The starting design was a helical minibinder of 77 residues, and the model could not place it on its target with any confidence. That target was a DNA-binding response regulator of the OmpR family, from Alphaproteobacteria.

Target sequence: MPNIHLILVEDHADLRDSLMECLAQSGYDAVAAGSALEFYKLLASHRCDVAILDLGLPDEDGMSIVRYLRQEKPDTRIILCTARGTTADRIAGLRTGADLYLAKPVEYAELEAAIQSLSRRIGNAGENRSSRPDDDWVFHRQNLRLIAPNGLWAPLTTQECRFVGSFVAAGGSPVARTVLLDALGYADDESGHRSLNAVLVRLRTKVAHATDFALPVQAVRGQGYLAHQLRGA

Starting binder sequence: SRARALFRALIVLIKLIDPNFDEEKYFSRLSGFSDEEIETLMMFLDKVLDAKNKEEKMEIVREFKEYLKKLFEEKNQ

Backbone model:
């Protein structure tokens, strides 16, 4: 179907070669880098629809790559596939905008399922730029649920429903921090901003654990937060 | 885009040689590279990768820092 361009970043040559063989056998257009330096050189000359990143690279923290991609290549989807599986590392990756975190050892079938899920959203490019409904996150207000594109779901508290509901109401536009503070009942001061951050951290963690997908909410500098591909039911 | 990826590659390489390089100052504040500037970034990357020893690499890093300083001043006038 659509020709999906992958860059695999893995510093161990044997594992890199094994994964590249699997990707090629599955029909992907993949290239590989053994370091962050090599990744950036490839990125200067190659299209990257999905980046598959090892967190523990020898020359740069893989989280710096995630931040770079979100800032410079916002349409690129990111799978973190790494042996560094501490809770802090997972939270940091999800906070910086990775789409999925897969702790090693990961089965290739799991990696391919992740690629296919993220690729469906990329493959909807054309005159109609909206994704298909089954590729969206769905907020079920009545049931207090947030449903990921894979059909798995996270239960929401009433407070989290007001948070998520603010994004649905904004209809794909950024939601200012002040709007989110008001929806949550927090003051627009340092304490209120810390409380908003705590809600976001907890929700991101819950959603990642329940669905294996990152919460589709990203910070937008100077504008607040933006939800991607989120609709109400 | 292409220029930003080349610039990032250079920053990664330079920090391996000079860990104290202030990447935040330059990377966050330089953009809008011309074709000539992109070729200059490519030339510096090739020079550092081709250098025979640490002394040559450090000299190339010094030259690149001077280039960034000049470029920063030009783009912020």
């Amino acid at each position: 179907m659509p020709n999906i361009h992958l860059i695999l970043v893995e510093d161990h040559a044997d594992l890199r070669d094994s994964l590249m063989e699997c990707l090629a056998q599955s029909g992907y257009d993949a290239v590989a880098a053994g370091s962050a330096l090599e990744f950036y050189k490839l990125l200067a000359s190659h299209r990257c629809d999905v980046a598959i990143l090892d967190l523990g690279l020898p020359d740069e923290d893989g989280m710096s790559i995630v931040r770079y991609l979100r800032q410079e290549k916002p349409d690129t989807r990111i799978i973190l596939c790494t042996a560094r599986g501490t809770t802090a590392d997972r939270i940091a990756g999800l906070r910086t905008g990775a789409d999925l975190y897969l702790a090693k050892p990961v089965e290739y079938a799991e990696l391919e399922a992740a690629i296919q899920s993220l690729s469906r959203r990329i493959g909807n490019a054309g005159e109609n730029r909206s994704s298909r409904p089954d590729d969206d996150w769905v907020f079920h207000r009545q049931n207090l649920r947030l449903i990921a594109p894979n059909g798995l779901w996270a239960p929401l508290t009433t407070q989290e429903c007001r948070f998520v509901g603010s994004f649905v109401a904004a209809g794909g536009s950024p939601v200012a921090r002040t709007v989110l503070l008001d929806a949550l009942g927090y003051a627009d001061d340092e304490s209120g901003h810390r409380s908003l951050n705590a809600v976001l951290v907890r929700l991101r963690t819950k959603v990642a654990h329940a669905t294996d997908f990152a919460l589709p909410v990203q910070a937008v500098r100077g504008q607040g937060y933006l939800a991607h591909q989120l609709r109400g039911a | 885009s292409r220029a930003r990826a080349l610039f990032r590659a250079l920053i990664v390489l330079i920090k391996l040689i000079d860990p104290n390089f202030d990447e935040e100052k330059y990377f966050s504040r330089l953009s809008g590279f011309s074709d000539e500037e992109i070729e200059t970034l490519m030339m510096f990357l090739d020079k550092v990768l081709d250098a025979k020893n640490k002394e040559e690499k450090m000299e190339i890093v010094r030259e690149f820092k001077e280039y960034l300083k000049k470029l920063f001043e030009e783009k912020n006038q």

Every structure and binding verdict here came from a prediction, and none from a measurement. Each design was compared with the best one so far, the incumbent, and all mutations were in the binder.

The first design carried Arg8Asn, in the binder's first helix, and was less likely to bind, by the model. Neither version had a reliable pose, so contacts could not explain the drop. Asparagine lacks arginine's charge and is generally less comfortable in a helix.

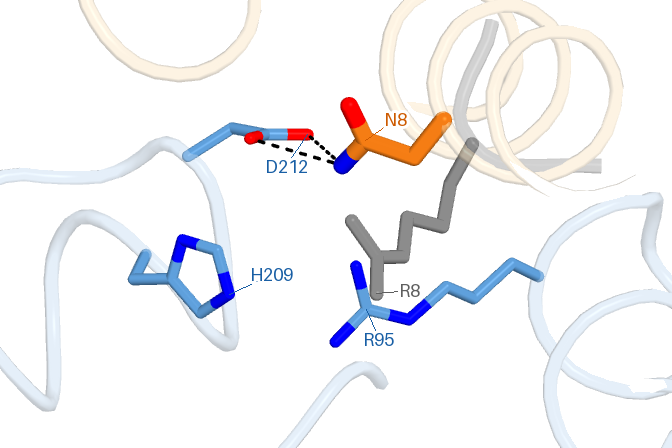
Arg8Asn near the target's Arg95, His209 and Asp212, with the old binder laid onto the new pose, the old side chain in gray, the new in orange and target residues in blue. Dashes in these pictures mark polar contacts in a single prediction; the discussion ignores those that don't recur across predictions.

Arg8Glu reversed the charge at that position, and predicted binding was weaker. The binder's placement remained uncertain. Glutamate suits helices well, so helix preference alone seemed unlikely to account for both results.

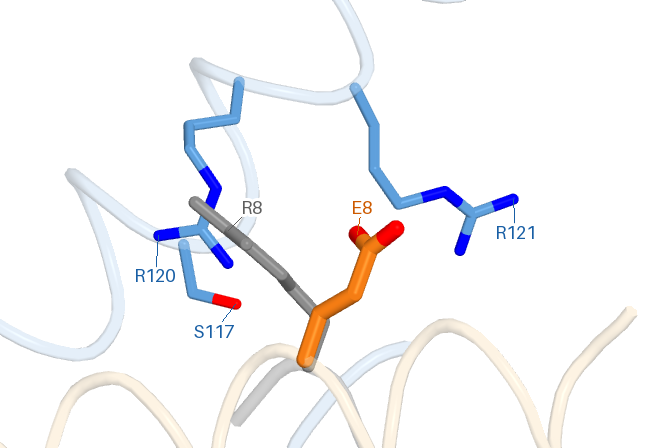
Arg8Glu near the target's Ser117, Arg120 and Arg121, with the old binder laid onto the new pose.

With Arg4Met, one turn earlier in the helix, predicted binding also weakened. Methionine kept much of arginine's length without the charge, but there was no trustworthy pose in which to judge that exchange.

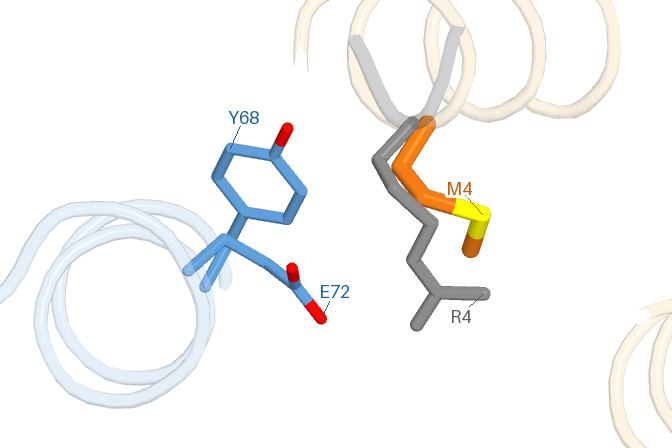
Arg4Met with the target's Tyr68 and Glu72.

Arg8Val made the binder less likely to bind, by the model. The short, branched, nonpolar side chain left the binder without a settled position, and so without contacts to interpret.

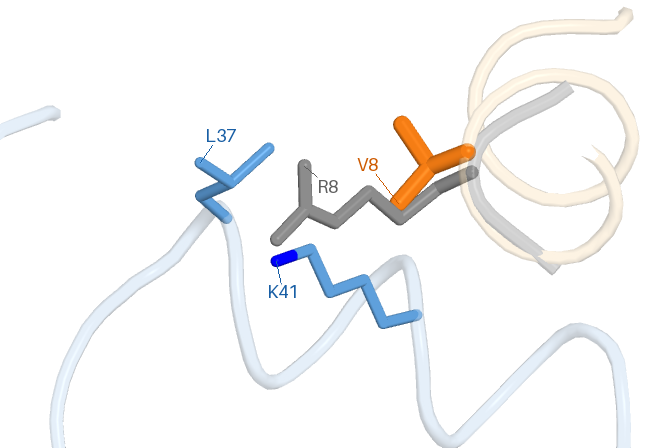
Arg8Val near the target's Leu37 and Lys41, with the old binder laid onto the new pose.

Arg8Trp gave weaker predicted binding, again with no dependable pose. Polar, acidic, small nonpolar and large aromatic replacements had all fallen short of arginine, which suggested that its combination of reach and positive charge mattered. The starting design remained the incumbent.

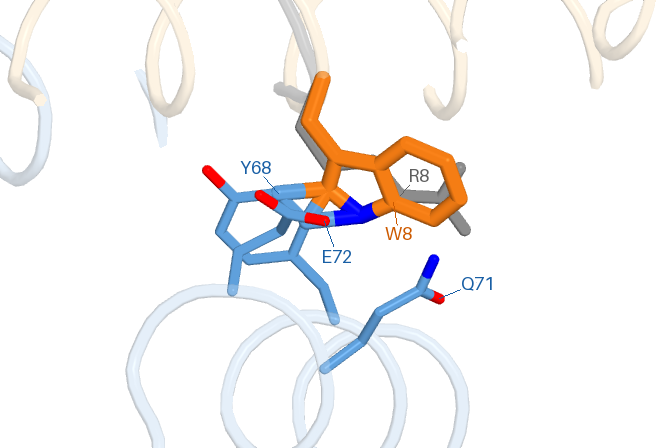
Arg8Trp near the target's Tyr68, Gln71 and Glu72, with the old binder laid onto the new pose.

Ala5Phe, also in the first helix, strengthened predicted binding. The binder now had a defined pose, with Phe5 resting against the target's Leu43, Ala44, Tyr68 and Lys73. Those residues offered nonpolar side chains, an aromatic ring and the hydrocarbon stem of a lysine. A phenyl ring can cover much more of such a surface than alanine's methyl group, and it probably served as an anchor. This design became the incumbent.

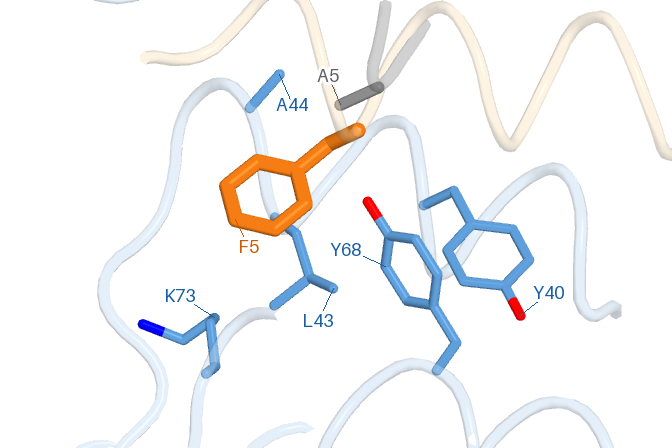
Ala5Phe among the target's Tyr40, Leu43, Ala44, Tyr68 and Lys73, with the old binder laid onto the new pose.

The next design paired Leu6Ser with Lys52Arg and was far less likely to bind, by the model. In the incumbent, Leu6 had leaned on the target's Ala44, while Lys52, in a loop, had a backbone hydrogen bond with the target's Arg221. With both changed, the pose became uncertain. Losing a nonpolar contact beside Phe5 was a plausible cause, but neither mutation was tried alone.

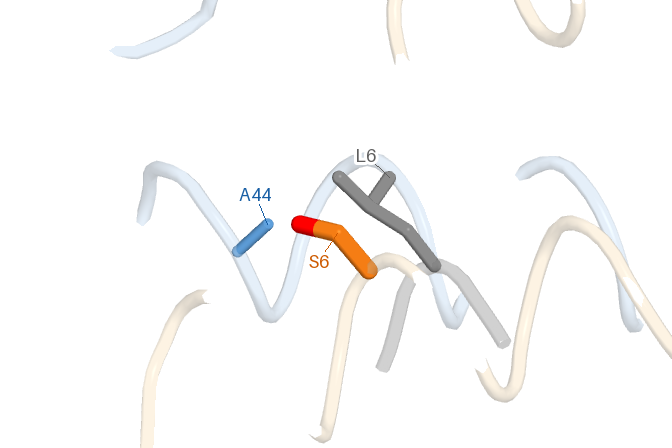
Leu6Ser beside the target's Ala44.

With Asn20Gly, predicted binding was much weaker. Asn20 sat in a binder loop with no lasting hold on the target, so its contacts did not explain why the model could no longer place the glycine variant. Glycine may have loosened a loop that helped position the helices.

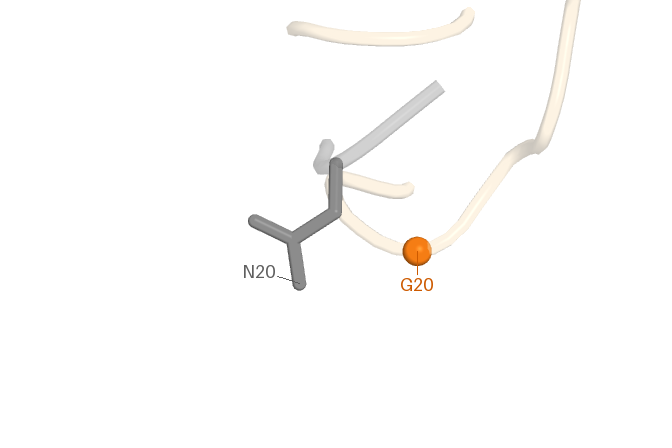
Asn20Gly, with the variant laid onto the earlier design's pose and no target residue close enough to draw.

Asp46Glu, in the binder's third helix, weakened predicted binding sharply. Asp46 had formed salt bridges with the target's Lys41 and Arg204, whereas the glutamate version had no reliable pose. The charge was the same and the side chain just one methylene longer, which suggested that this site was sensitive to exactly where the carboxylate sat.

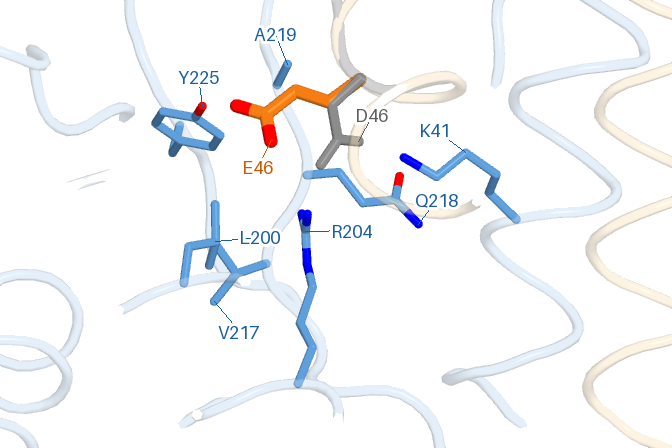
Asp46Glu, with the variant laid onto the earlier design's pose, near the target's Lys41, Leu200, Arg204, Val217, Gln218, Ala219 and Tyr225.

Ser1Tyr left the binder less likely to bind, by the model. The terminal serine had only grazed the target's Asp212, and with tyrosine there the pose was in doubt. So faint a contact did little to explain the result, although it was clear that an added aromatic ring did not help everywhere.

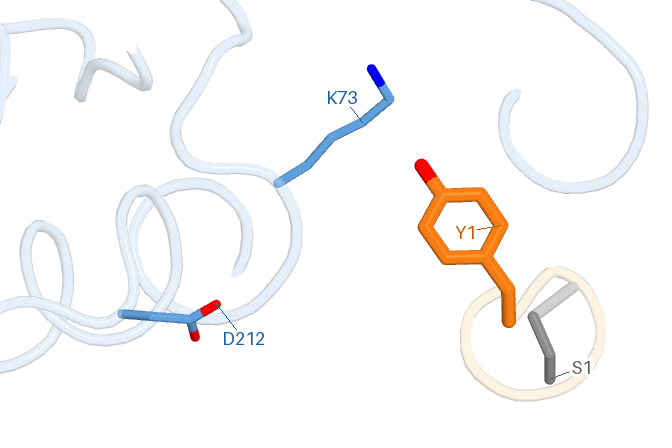
Ser1Tyr with the target's Lys73 and Asp212.

Predicted binding was far weaker with Arg4Pro. In the incumbent, Arg4 had made a backbone hydrogen bond with the target's Tyr68, along with a salt bridge to Glu72 and a hydrogen bond to that residue's backbone. The proline variant could not be placed reliably. Both methionine and proline removed the positive charge, a likely shared cost, and proline may also have distorted the backbone next to Phe5.

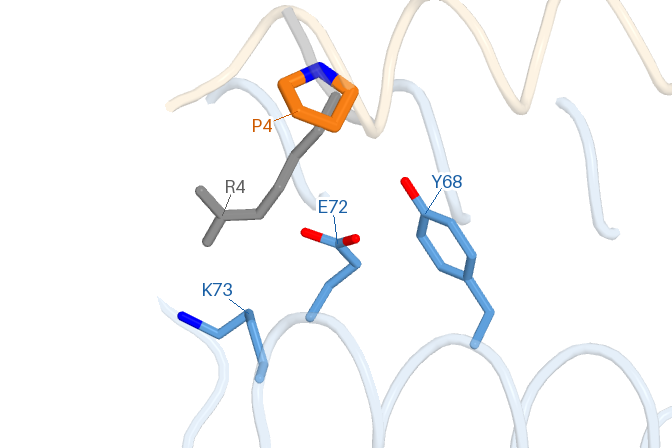
Arg4Pro with the target's Tyr68, Glu72 and Lys73.

Leu49Glu, in the third helix, was more likely to bind, by the model. Leu49 had lain against the target's Leu37 and Glu38, while Glu49 lay against Ala219 and Val220, on a target strand. An acid may have suited a neighborhood that included the target's Lys41 and Arg221, but no salt bridge appeared for it in this design, so that remained a guess. Glu49 joined Phe5 in the incumbent.

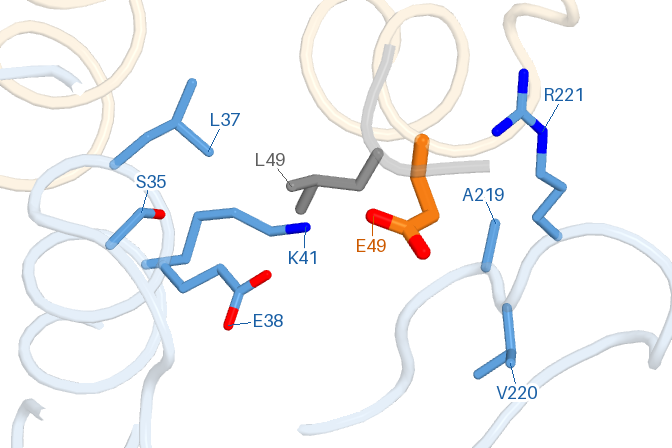
Leu49Glu among the target's Ser35, Leu37, Glu38, Lys41, Ala219, Val220 and Arg221.

Ala51Leu weakened predicted binding. Ala51, in a loop, had a backbone hydrogen bond with the target's Arg221, and Leu51 kept no regular contact at all. Elsewhere, the binder's Leu13 reached Leu37, its Phe27 reached Tyr68, and its Glu49 formed a salt bridge with Lys41. Meanwhile its Ala9, Val12 and Asp35 lost touch with Leu37, Glu60 and His209, respectively. The larger side chain seemed to have shifted the binder, and the new contacts evidently did not make up for the old.

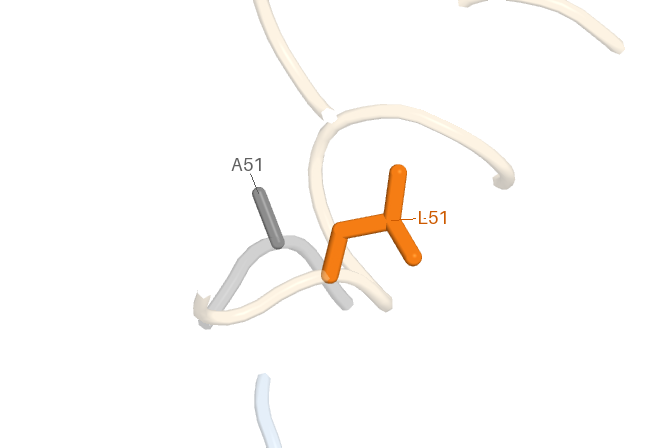
Ala51Leu, with no target residue close enough to draw.

Lys47Arg, a conservative change in the third helix, gave stronger predicted binding. Neither side chain touched the target consistently, so the contacts offered no explanation. Arginine may have steadied the helix next to Asp46. The incumbent now carried Phe5, Arg47 and Glu49.

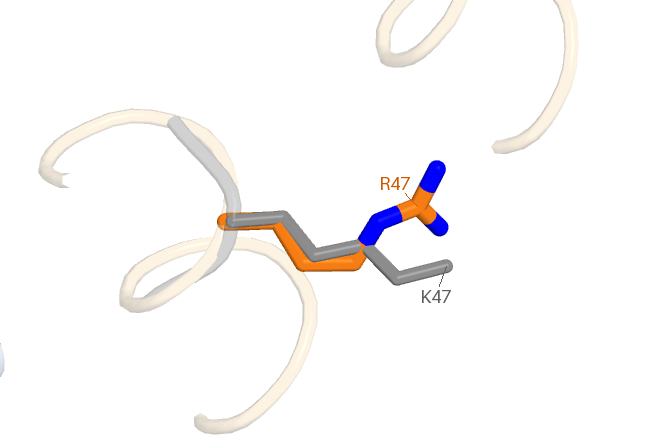
Lys47Arg, with no target residue close enough to draw.

Val12Leu, in the first helix, made the design far less likely to bind, by the model. Val12 had touched the target's Tyr40, Asp59 and Glu60. Leu12 kept Tyr40 and Glu60, gave up Asp59 and extended to Ala36 and Leu37. The binder's Arg2 also settled against Ala208 and Ala214, and its Arg4 against Glu72, while its Leu16 came away from Asp59. These looked like reasonable exchanges and did not explain so large a drop.

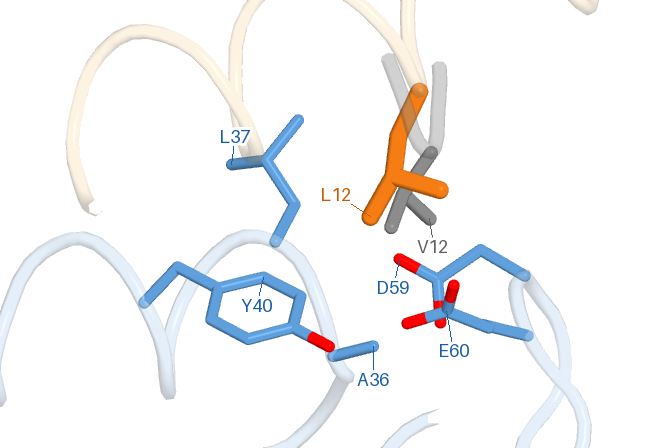
Val12Leu with the target's Ala36, Leu37, Tyr40, Asp59 and Glu60.

Leu16Pro also produced much weaker predicted binding. Leu16 had rested on the target's Asp59, and proline made no lasting contact. The binder's Leu13 picked up Leu37, but its Val12 lost Glu60. Proline cannot donate the backbone hydrogen bond that a helix needs, so it probably disturbed this part of the first helix as well as removing a contact.

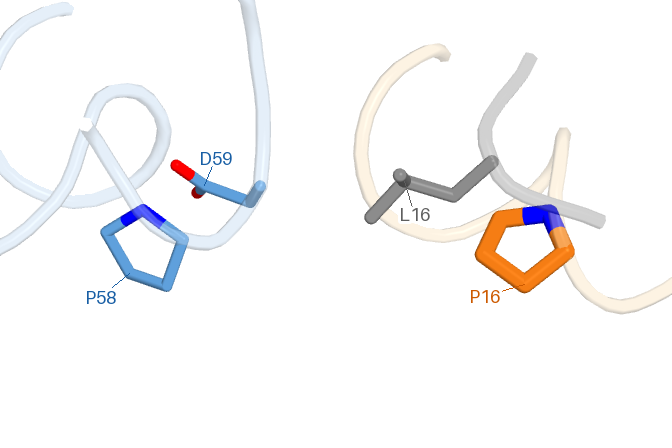
Leu16Pro with the target's Pro58 and Asp59.

Val12Leu together with Gly32Met gave stronger predicted binding than the incumbent. Leu12 again met the target's Ala36, Leu37, Tyr40 and Glu60, with the same changes at the binder's Arg2, Arg4 and Leu16 as before. Position 32, in the second helix, had no consistent target contact as either glycine or methionine.

Since Val12Leu alone had fared so poorly, Gly32Met made the difference between those two designs, though the contacts did not show how. Methionine favors a helix much more than glycine does and may have firmed up the fold. Gly32Met was never tried alone, so whether Leu12 added anything stayed open. Both mutations were kept.

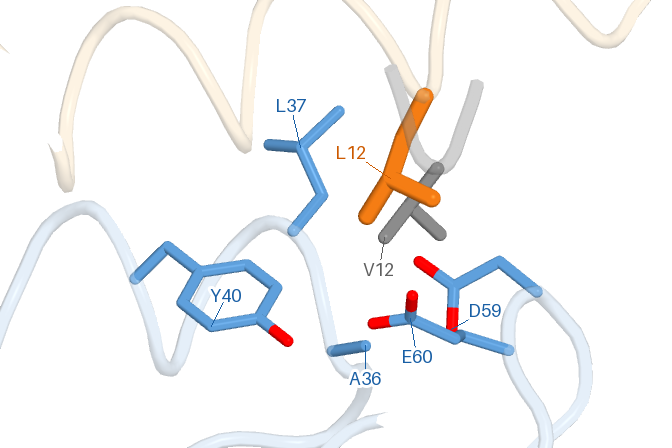
Val12Leu, in the design that also carried Gly32Met, with the target's Ala36, Leu37, Tyr40, Asp59 and Glu60.

That design was the best overall, combining Ala5Phe, Val12Leu, Gly32Met, Lys47Arg and Leu49Glu. Its predicted binding was far stronger than that of the starting design, and the model was confident of its interface.

Final binder sequence: SRARFLFRALILLIKLIDPNFDEEKYFSRLSMFSDEEIETLMMFLDRVEDAKNKEEKMEIVREFKEYLKKLFEEKNQ

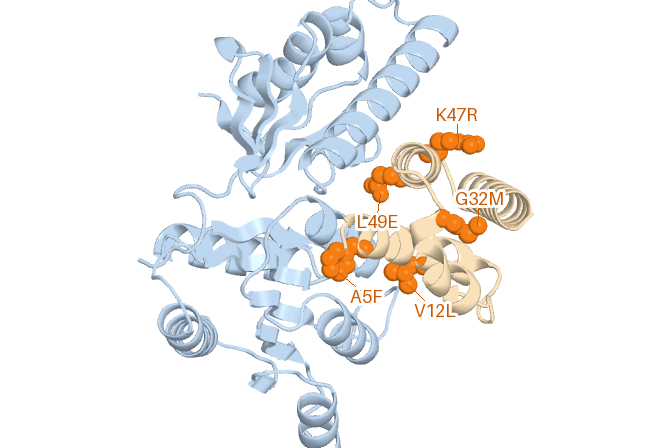
The final complex, with the target in pale blue, the binder in pale orange and the side chains that differ from the start as orange spheres.

The predictions favored a binder that held this target mainly through its first and third helices. On the first, they favored an aromatic anchor at position 5, against the target's Tyr40, Leu43, Ala44 and Tyr68, with leucines at 6, 12 and 13 covering the nearby surface from Ala36 to Ala44. Arginine was preferred at binder positions 4 and 8, where it ended up forming salt bridges with the target's Glu72 and Glu60, respectively. Arg8 also lay against the target's Tyr40 and Tyr68, fitting the earlier hint that both length and charge counted.

On the third helix, the predictions favored a short acid at position 46, bonded to the target's Arg204 and Tyr225, and glutamate at 49, beside Ala219 and Val220. The binder's Met43 and Leu45 supplied nonpolar packing around the target's Leu200 and Leu37, though neither was varied. In the following loop, alanine was preferred to leucine at 51, where the backbone bonded to the target's Arg221.

The predictions argued against proline in the first helix, removing either of the arginines at 4 and 8, lengthening Asp46, adding bulk at 1 or 51, and putting glycine at 20. They also favored Arg47 and, with leucine at 12, Met32. Neither had a lasting contact with the target, which suggested that the binder's own shape deserved as much attention as its contact surface.